# Side-chain swaps in a nanobody against the toxin HicA

The target is the toxin HicA from Bacillota.

Target sequence: MGRDEKLYEKIKNNPKSVTFEEIDRLLVNVAGFTKRNGSRASHFFYKHEKLKDINGFVNIPYAKPIKSIYIKKAIKAFEEVMGL

Starting nanobody, numbered sequentially along the chain: QLQLQESGPGLVKPSETLSLTCTVSGGSVSSIRYAWGWIRQPPGKGLEWIGHIISSGRPEYNPSLENRVTISVDTSKNQFSLKLSSVTAADTAVYYCARGPAHNFTPSSLDFDYRGQGTLVTVSS

Here is the predicted structure of the unmutated complex.
């Protein structure tokens, strides 16, 4: 099992224990999302052209830890983009 | 260093099944980062996307061929394969296996970053 698969599995199985760096790497490096600052401080927006909704983006706050609701939404978006 | 190598018969009789295998070295067909696909180029024509498959085993096929195409992965051999049934002379082409990013592999753009050398398959009696 490679590094990307281990990262994905870790995040998917442990959504309450995910760092910003981990989810950022999964979205940007593995899945090719583009990242920009949100209108709120310490929030980042991630977009991908394969997300089909008109407002298809993922919002991730910088926090330690990140609330699992954000991680779960991000994983669903990642899976849609990667075809998983 | 990634290498993709097509193998299979170069001559197939009409109505039979064309069967090709792509052997992957220097990478893994199990990677979630990549999609694995087949393209072909009939003589004197452009490249045509046949289909691809991702690590979960979920395929996507060119609608013009989907009734006759099966793509599968053998993780134990680090290979993926193409079967094209009921071939005719129109299926004569150079066939290439290819890799592209799973998140951006699209049918119309041929978005691959590696492909094999290609293998000519001739459909003839």
């Amino acid at each position: 099992m490679g590094r990307d698969e281990k990262l994905y599995e870790k995040i998917k199985n442990n959504p309450k224990s995910v760092t910003f760096e981990e989810i950022d790497r999964l979205l940007v490096n593995v899945a090719g999302f583009t990242k920009r600052n949100g209108s709120r401080a310490s929030h980042f927006f991630y977009k991908h052209e394969k997300l089909k909704d008109i407002n298809g983006f993922v919002n991730i706050p910088y926090a330690k830890p990140i609330k699992s609701i954000y991680i779960k939404k991000a994983i669903k978006a990642f899976e849609e983009v990667m075809g998983l | 260093q990634l290498q993709l190598q097509e193998s299979g018969p170069g001559l197939v009789k009409p109505s039979e099944t064309l069967s090709l295998t792509c052997t992957v070295s220097g990478g893994s067909v199990s990677s979630i980062r990549y999609a694995w696909g087949w393209i072909r180029q009939p003589p004197g024509k452009g490249l045509e996307w046949i289909g691809h498959i991702i690590s979960s085993g979920r395929p996507e096929y060119n609608p013009s061929l989907e009734n006759r195409v099966t793509i599968s992965v053998d993780t134990s051999k680090n290979q993926f394969s193409l079967k094209l049934s009921s071939v005719t002379a129109a299926d004569t082409a150079v066939y290439y296996c290819a890799r592209g990013p799973a998140h951006n592999f699209t049918p119309s753009s041929l978005d691959f970053d590696y492909r094999g050398q290609g293998t000519l398959v001739t459909v003839s009696s």

All structures and binding effects described here are inferred by computation, not observed in experiments.

Step 1. Arg58Tyr replaces an arginine in the nanobody's CDR2 loop that lies against target Gly83 and hydrogen-bonds to its backbone. The swap is predicted to be deleterious, so the starting design remains the parent sequence, the best so far and the basis for the next swap. The variant cannot be placed reliably on the target. Losing the arginine's hydrogen bond is one possible cause.

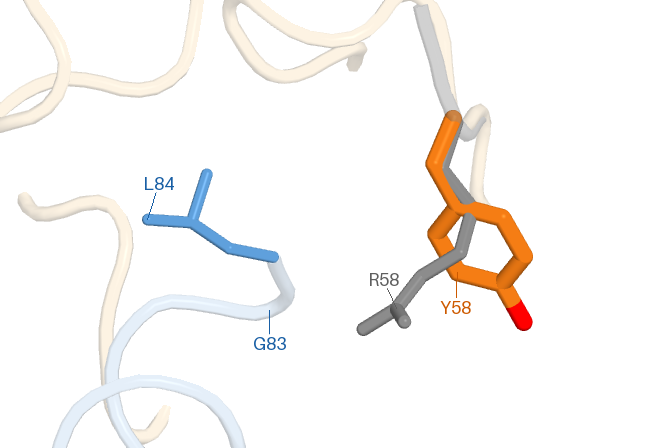
Arg58Tyr overlaid on the parent's pose, with the old side chain in gray, the new one in orange, and target Gly83 and Leu84 in blue. These views use one predicted model apiece and draw its polar contacts as dashes; the text follows the consensus of the predictions, so the two can differ.

Step 2. Ile54Tyr changes a CDR2 residue whose only partner is target Gly83. It is predicted to boost binding greatly, and the variant becomes the parent sequence. Tyr54 rests against target Met82 and Gly83 and hydrogen-bonds to target Lys50, probably because a ring tipped with a hydroxyl can both cover nonpolar surface and reach the lysine's amino group. Elsewhere, binder Ile32 and Ser56 settle against target Leu84, and binder Arg33 against target Asp4. The gain comes even though binder Arg58 and His103 lose hydrogen bonds to the target backbone.

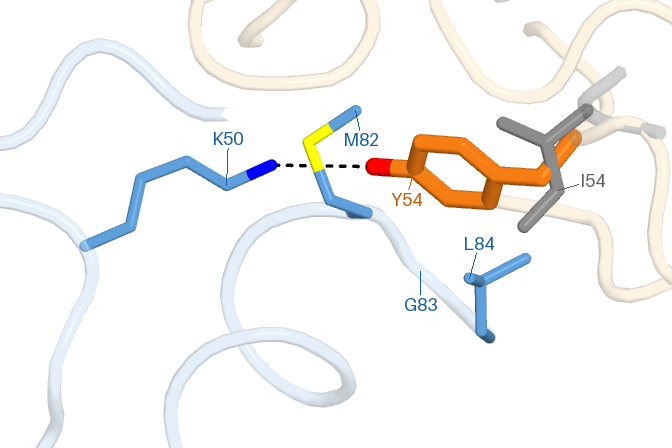
Ile54Tyr with target Lys50, Met82, Gly83 and Leu84.

Step 3. Arg33His alters CDR1, where the arginine forms a salt bridge with target Asp4, hydrogen-bonds to the side chain and backbone of target Asn29, and leans on target Val30. It also sits near the like charge of target Arg25. The swap is predicted to be strongly deleterious. His33 still touches Asp4 and Val30 and hydrogen-bonds to Asp4, but the salt bridge and the bonds to Asn29 disappear, and binder Ile32 loses contact with target Phe78. Arginine's reach and charge appear to outweigh any repulsion from Arg25.

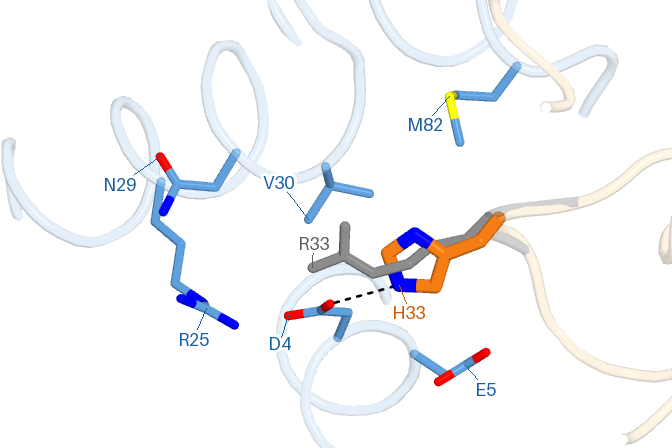
Arg33His among target residues including Asp4, Arg25, Asn29 and Val30.

Step 4. Tyr54Asn + His103Val replaces both the tyrosine that meets target Lys50, Met82 and Gly83 and a CDR3 histidine resting on target Ala31. Together they are predicted to diminish binding sharply. No dependable pose emerges, so the new contacts are unknown. Asparagine is plausibly too short to do the tyrosine's work, but the loss cannot be assigned to either swap alone.

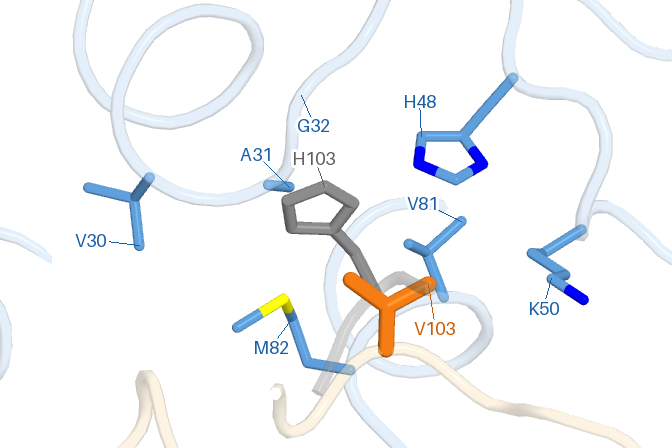
The His103Val swap of the pair, with target residues including Ala31, Gly32, His48 and Lys50.

Step 5. Arg58Tyr returns, this time in the parent sequence carrying Tyr54, where the arginine only grazes target Gly83 and Leu84. Once again it is predicted to be deleterious. The tyrosine makes only faint contact with Gly83. Since Arg58 has no hydrogen bond to lose here, the explanation offered in step 1 cannot cover both results, and the contacts supply no other.

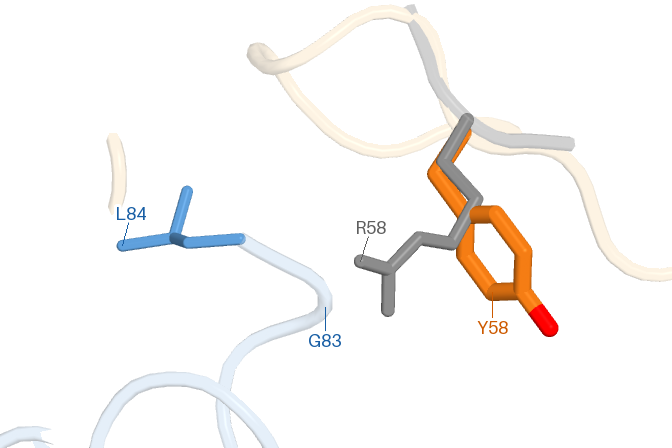
Arg58Tyr beside target Gly83 and Leu84.

Step 6. Ser55Arg puts a long, positive side chain in place of a CDR2 serine that just brushes target Leu84. This is predicted to diminish binding. The arginine skims target Glu5 and Leu84 without forming a salt bridge, while binder Ile32 gains contact with target Tyr8. It may be that confining a flexible, charged group at the rim costs more than such loose contacts return.

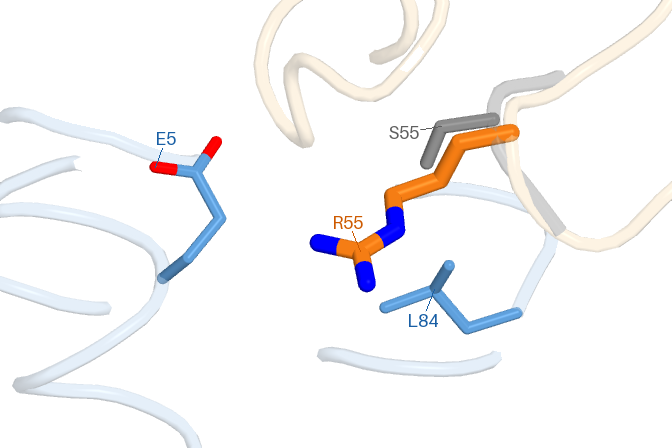
Ser55Arg with target Glu5 and Leu84.

Step 7. Ser56Val changes the next CDR2 serine, which hydrogen-bonds to the backbone of target Gly83 and sits against target Leu84. The effect is predicted to be strongly deleterious. Valine keeps the Leu84 contact but loses the hydrogen bond. Having no hydroxyl, it probably leaves a polar backbone group unpaired, a cost that nonpolar contact with the leucine does not repay.

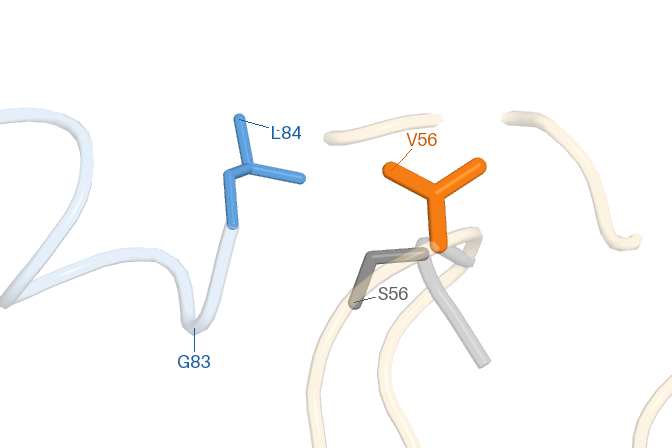
Ser56Val next to target Gly83 and Leu84.

Step 8. Tyr54Asp trades the ring that covers target Met82 and Gly83 and bonds to target Lys50 for a short acidic side chain. Predicted binding is greatly diminished, and the variant has no trustworthy placement on the target. Although an aspartate could in principle pair with a lysine, this one probably falls short of Lys50 and brings a charge to the surface that the ring covered.

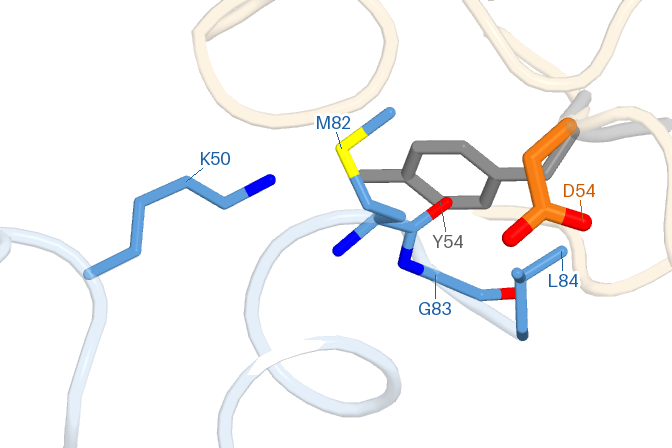
Tyr54Asp overlaid on the parent's pose, with target Lys50, Met82, Gly83 and Leu84.

Step 9. Phe105Leu changes a CDR3 residue that has no consistent contact with the target. The swap is predicted to be beneficial and joins Tyr54 in the parent sequence. Leu105 hydrogen-bonds to target Lys50 through its own backbone. Because phenylalanine has the same backbone groups, the effect is probably indirect: leucine may let the loop adopt a shape that presents its main chain to the lysine.

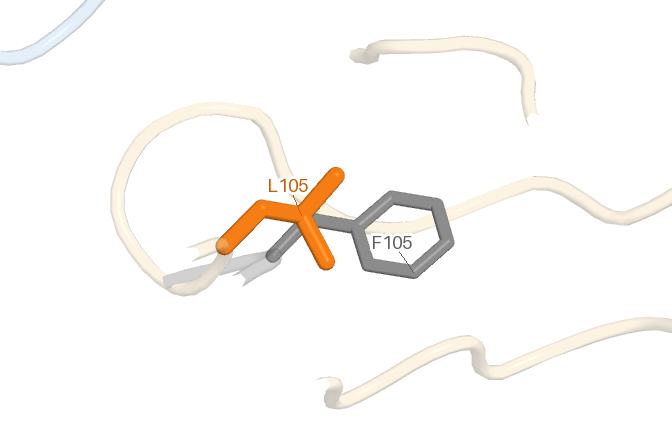
Phe105Leu, with no target residue near enough to be drawn.

Step 10. Ala102Tyr enlarges a CDR3 alanine that nestles against target Met82 and uses its backbone to hydrogen-bond to target Lys50. It is predicted to diminish binding severely. The position of the variant on the target is uncertain, so any reason is tentative, but a space that suits a methyl group may have no room for an aromatic ring.

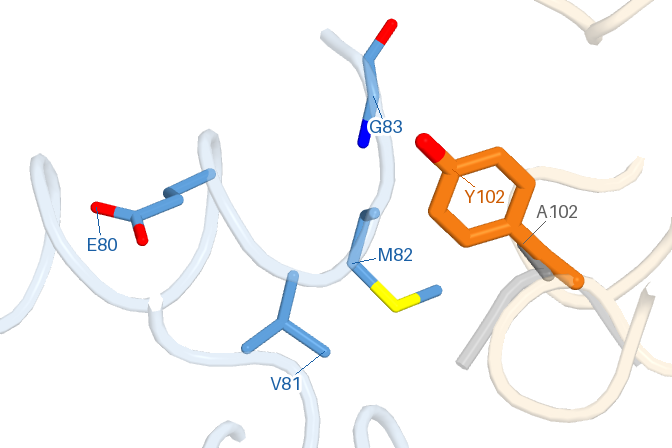
Ala102Tyr with target Glu80, Val81, Met82 and Gly83.

Step 11. Tyr54Met + Leu105Trp changes residues that both hydrogen-bond to target Lys50, the tyrosine also covering target Met82 and Gly83. The pair is predicted to be strongly deleterious. Met54 hardly reaches Met82 and Gly83, Trp105 has no lasting target contact, and neither bonds to Lys50. Binder Arg58 gains contact with Gly83 and binder His103 regains its bond to the backbone of target Ala31, without making up the difference. A looser hold on Lys50 is a likely cause, though the share of each swap is unknown.

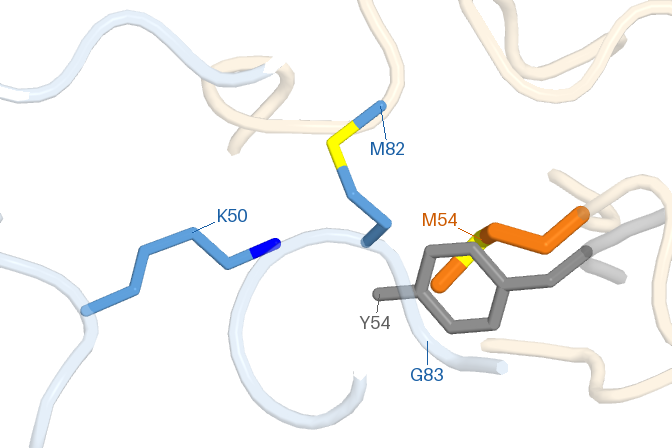
The Tyr54Met swap of the pair, with target Lys50, Met82 and Gly83.

Step 12. Arg58Lys + Ser108Gly replaces the CDR2 arginine, now only skimming target Gly83, and a CDR3 serine with no stable partner on the target. The combination is predicted to boost binding, and both swaps enter the parent sequence. Lys58 touches Gly83 just as lightly and Gly108 finds no partner, so the contacts do not explain the gain. Glycine might ease the conformation of CDR3, but neither swap is tested alone.

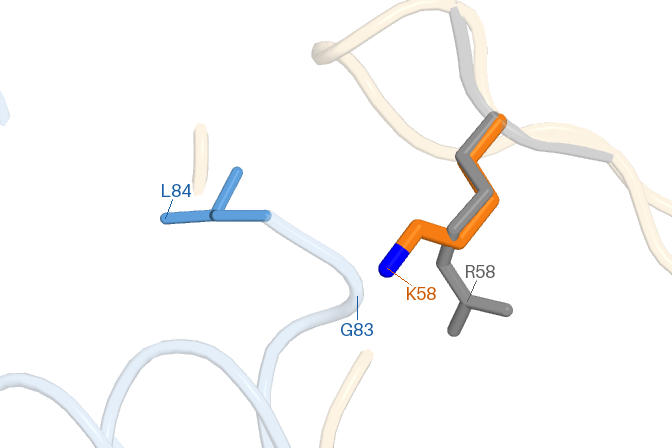
The Arg58Lys swap of the pair, with target Gly83 and Leu84.

Step 13. Tyr54Leu substitutes a purely nonpolar side chain for the tyrosine that bonds to target Lys50 and lies on target Met82 and Gly83. This is predicted to be highly deleterious. Leucine retains only the Gly83 contact, much like the starting isoleucine. As a single swap, it suggests that hydrophobicity is not enough here and that the tyrosine's length, ring or hydroxyl is needed.

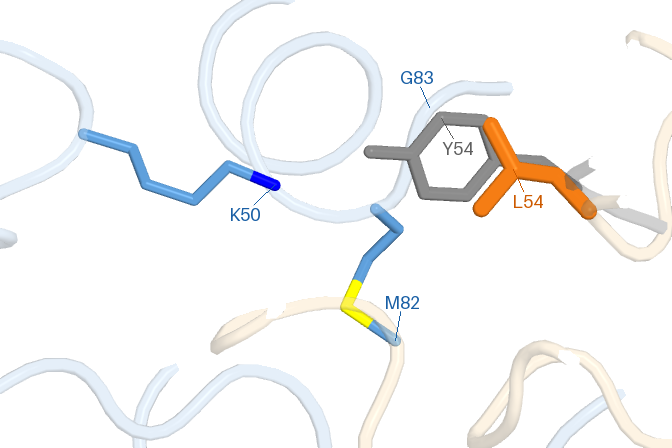
Tyr54Leu facing target Lys50, Met82 and Gly83.

Step 14. Arg33Met + Tyr54Leu removes the arginine that engages target Asp4, Asn29 and Val30 along with the tyrosine that engages target Lys50, Met82 and Gly83. The pair is predicted to diminish binding greatly, and no reliable complex is obtained. Methionine is long but cannot form a salt bridge. However, Tyr54Leu alone already carries a large penalty, so this step says little about position 33.

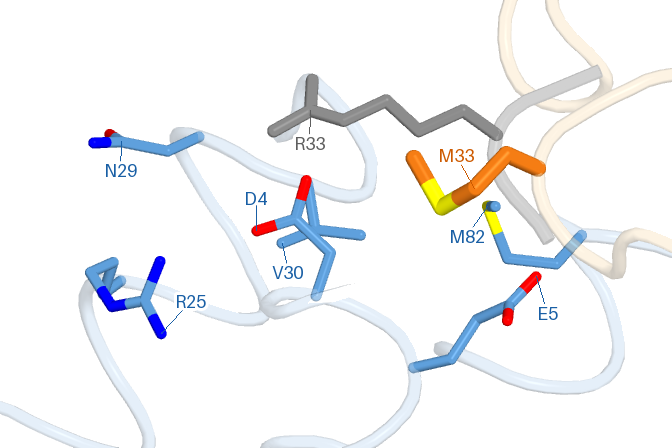
The Arg33Met swap of the pair, with target residues including Asp4, Arg25, Asn29 and Val30.

Step 15. Ala102Asn places a modestly larger, polar side chain at the alanine that touches target Met82 and bonds through its backbone to target Lys50. The swap is predicted to be strongly deleterious. Asn102 keeps those contacts and even adds a hydrogen bond to the Met82 backbone, but binder Tyr54 loses its bond to Lys50. Taken with step 10, this suggests that extra bulk at position 102 disturbs its surroundings, and that a new hydrogen bond can come at the price of a more useful one.

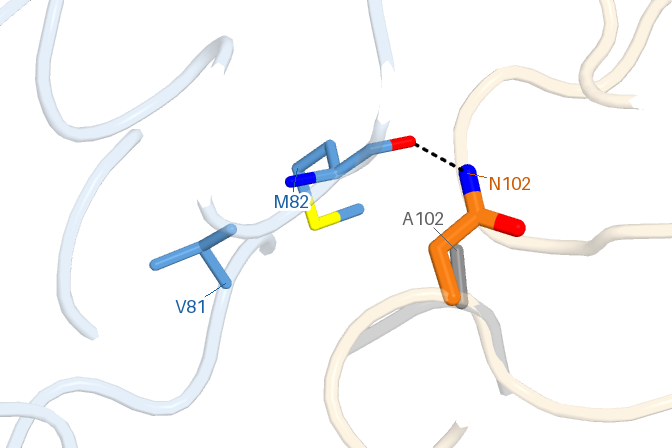
Ala102Asn with target Val81 and Met82.

Step 16. Ser30Leu changes a CDR1 serine in glancing contact with target Glu5. It is predicted to be neutral, and the parent sequence keeps its serine. Leucine likewise only brushes Glu5. The position appears to lie at the margin of the interface, where a larger nonpolar side chain finds little to cover.

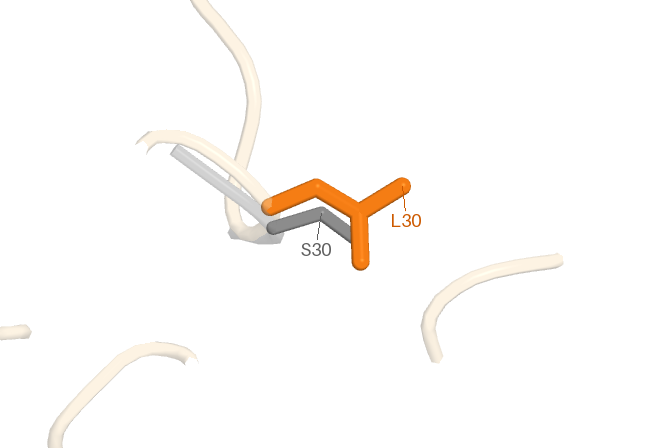
Ser30Leu, with no target residue close enough to appear.

Step 17. His103Asn + Asn104Leu alters neighbors in CDR3, the histidine resting on target Ala31 and the asparagine lacking any persistent target contact. The outcome is predicted to be neutral, and neither swap is kept. Asn103 stays on Ala31 and hydrogen-bonds to its backbone, while Leu104 grazes target Lys50. Binder Ile32 also gains contact with target Val30, and binder Lys58 bonds to the backbone of target Leu84. The added hydrogen bonds may do little more than replace bonds to water.

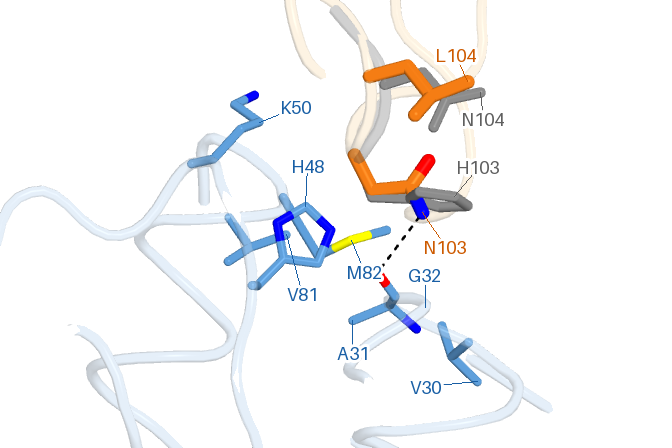
His103Asn + Asn104Leu with target residues including Val30, Ala31, His48 and Lys50.

Step 18. His103Trp puts a larger ring in place of the histidine on target Ala31. The swap is predicted to diminish binding. Tryptophan keeps the Ala31 contact and also lies against target His48, so lost contacts do not account for the result. Its bulk may strain the loop in a way that the extra packing cannot offset.

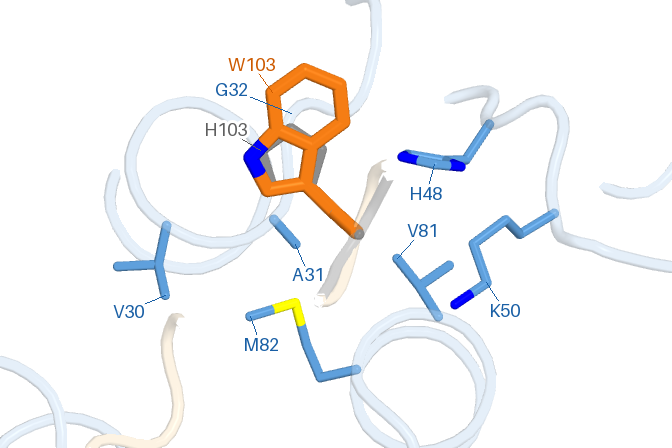
His103Trp with target residues including Ala31, Gly32 and His48.

The best design of the series is the parent sequence established in step 12, carrying Ile54Tyr + Arg58Lys + Phe105Leu + Ser108Gly. It is predicted to bind far better than the starting nanobody, and its interface is modelled with confidence.

Final nanobody: QLQLQESGPGLVKPSETLSLTCTVSGGSVSSIRYAWGWIRQPPGKGLEWIGHIYSSGKPEYNPSLENRVTISVDTSKNQFSLKLSSVTAADTAVYYCARGPAHNLTPGSLDFDYRGQGTLVTVSS

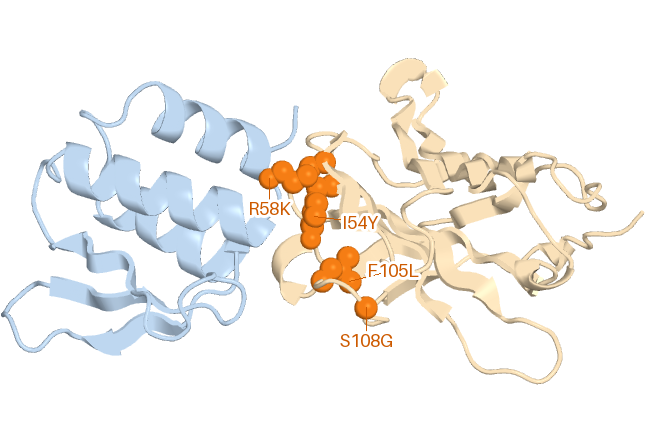
The whole final complex, with the target in pale blue, the nanobody in pale orange, and the side chains that differ from the start as orange spheres.

The predictions favor a binder that engages HicA with all three loops. In CDR1, they favor arginine at position 33, long and positive enough to pair with target Asp4 while bonding to target Asn29. Beside it, Ile32 lies against target Asp4, Glu5, Tyr8, Phe78 and Leu84 and appears to be a nonpolar anchor, although it is never varied. In CDR2, the clearest preference is for tyrosine at 54, spanning target Met82, Gly83 and Lys50, together with a small hydrogen-bonding serine at 56 for the Gly83 backbone.

In CDR3, the predictions favor a small alanine at 102 and leucine at 105, both offering their backbone to target Lys50, which binder Thr106 also touches. Position 103 suits a medium-sized polar residue against target Ala31: histidine, or asparagine when accompanied by Leu104. Binder Lys58 and Gly108 are favored as a pair, for reasons the contacts do not reveal.

The predictions disfavor aliphatic or short acidic side chains at binder position 54, histidine at 33, valine at 56, added bulk at 102, tryptophan at 103, arginine at 55 and tyrosine at 58. On the whole, they reward keeping the hydrogen bonds around target Lys50, Asn29 and Gly83 and the salt bridge to target Asp4 more than adding contacts at the edges.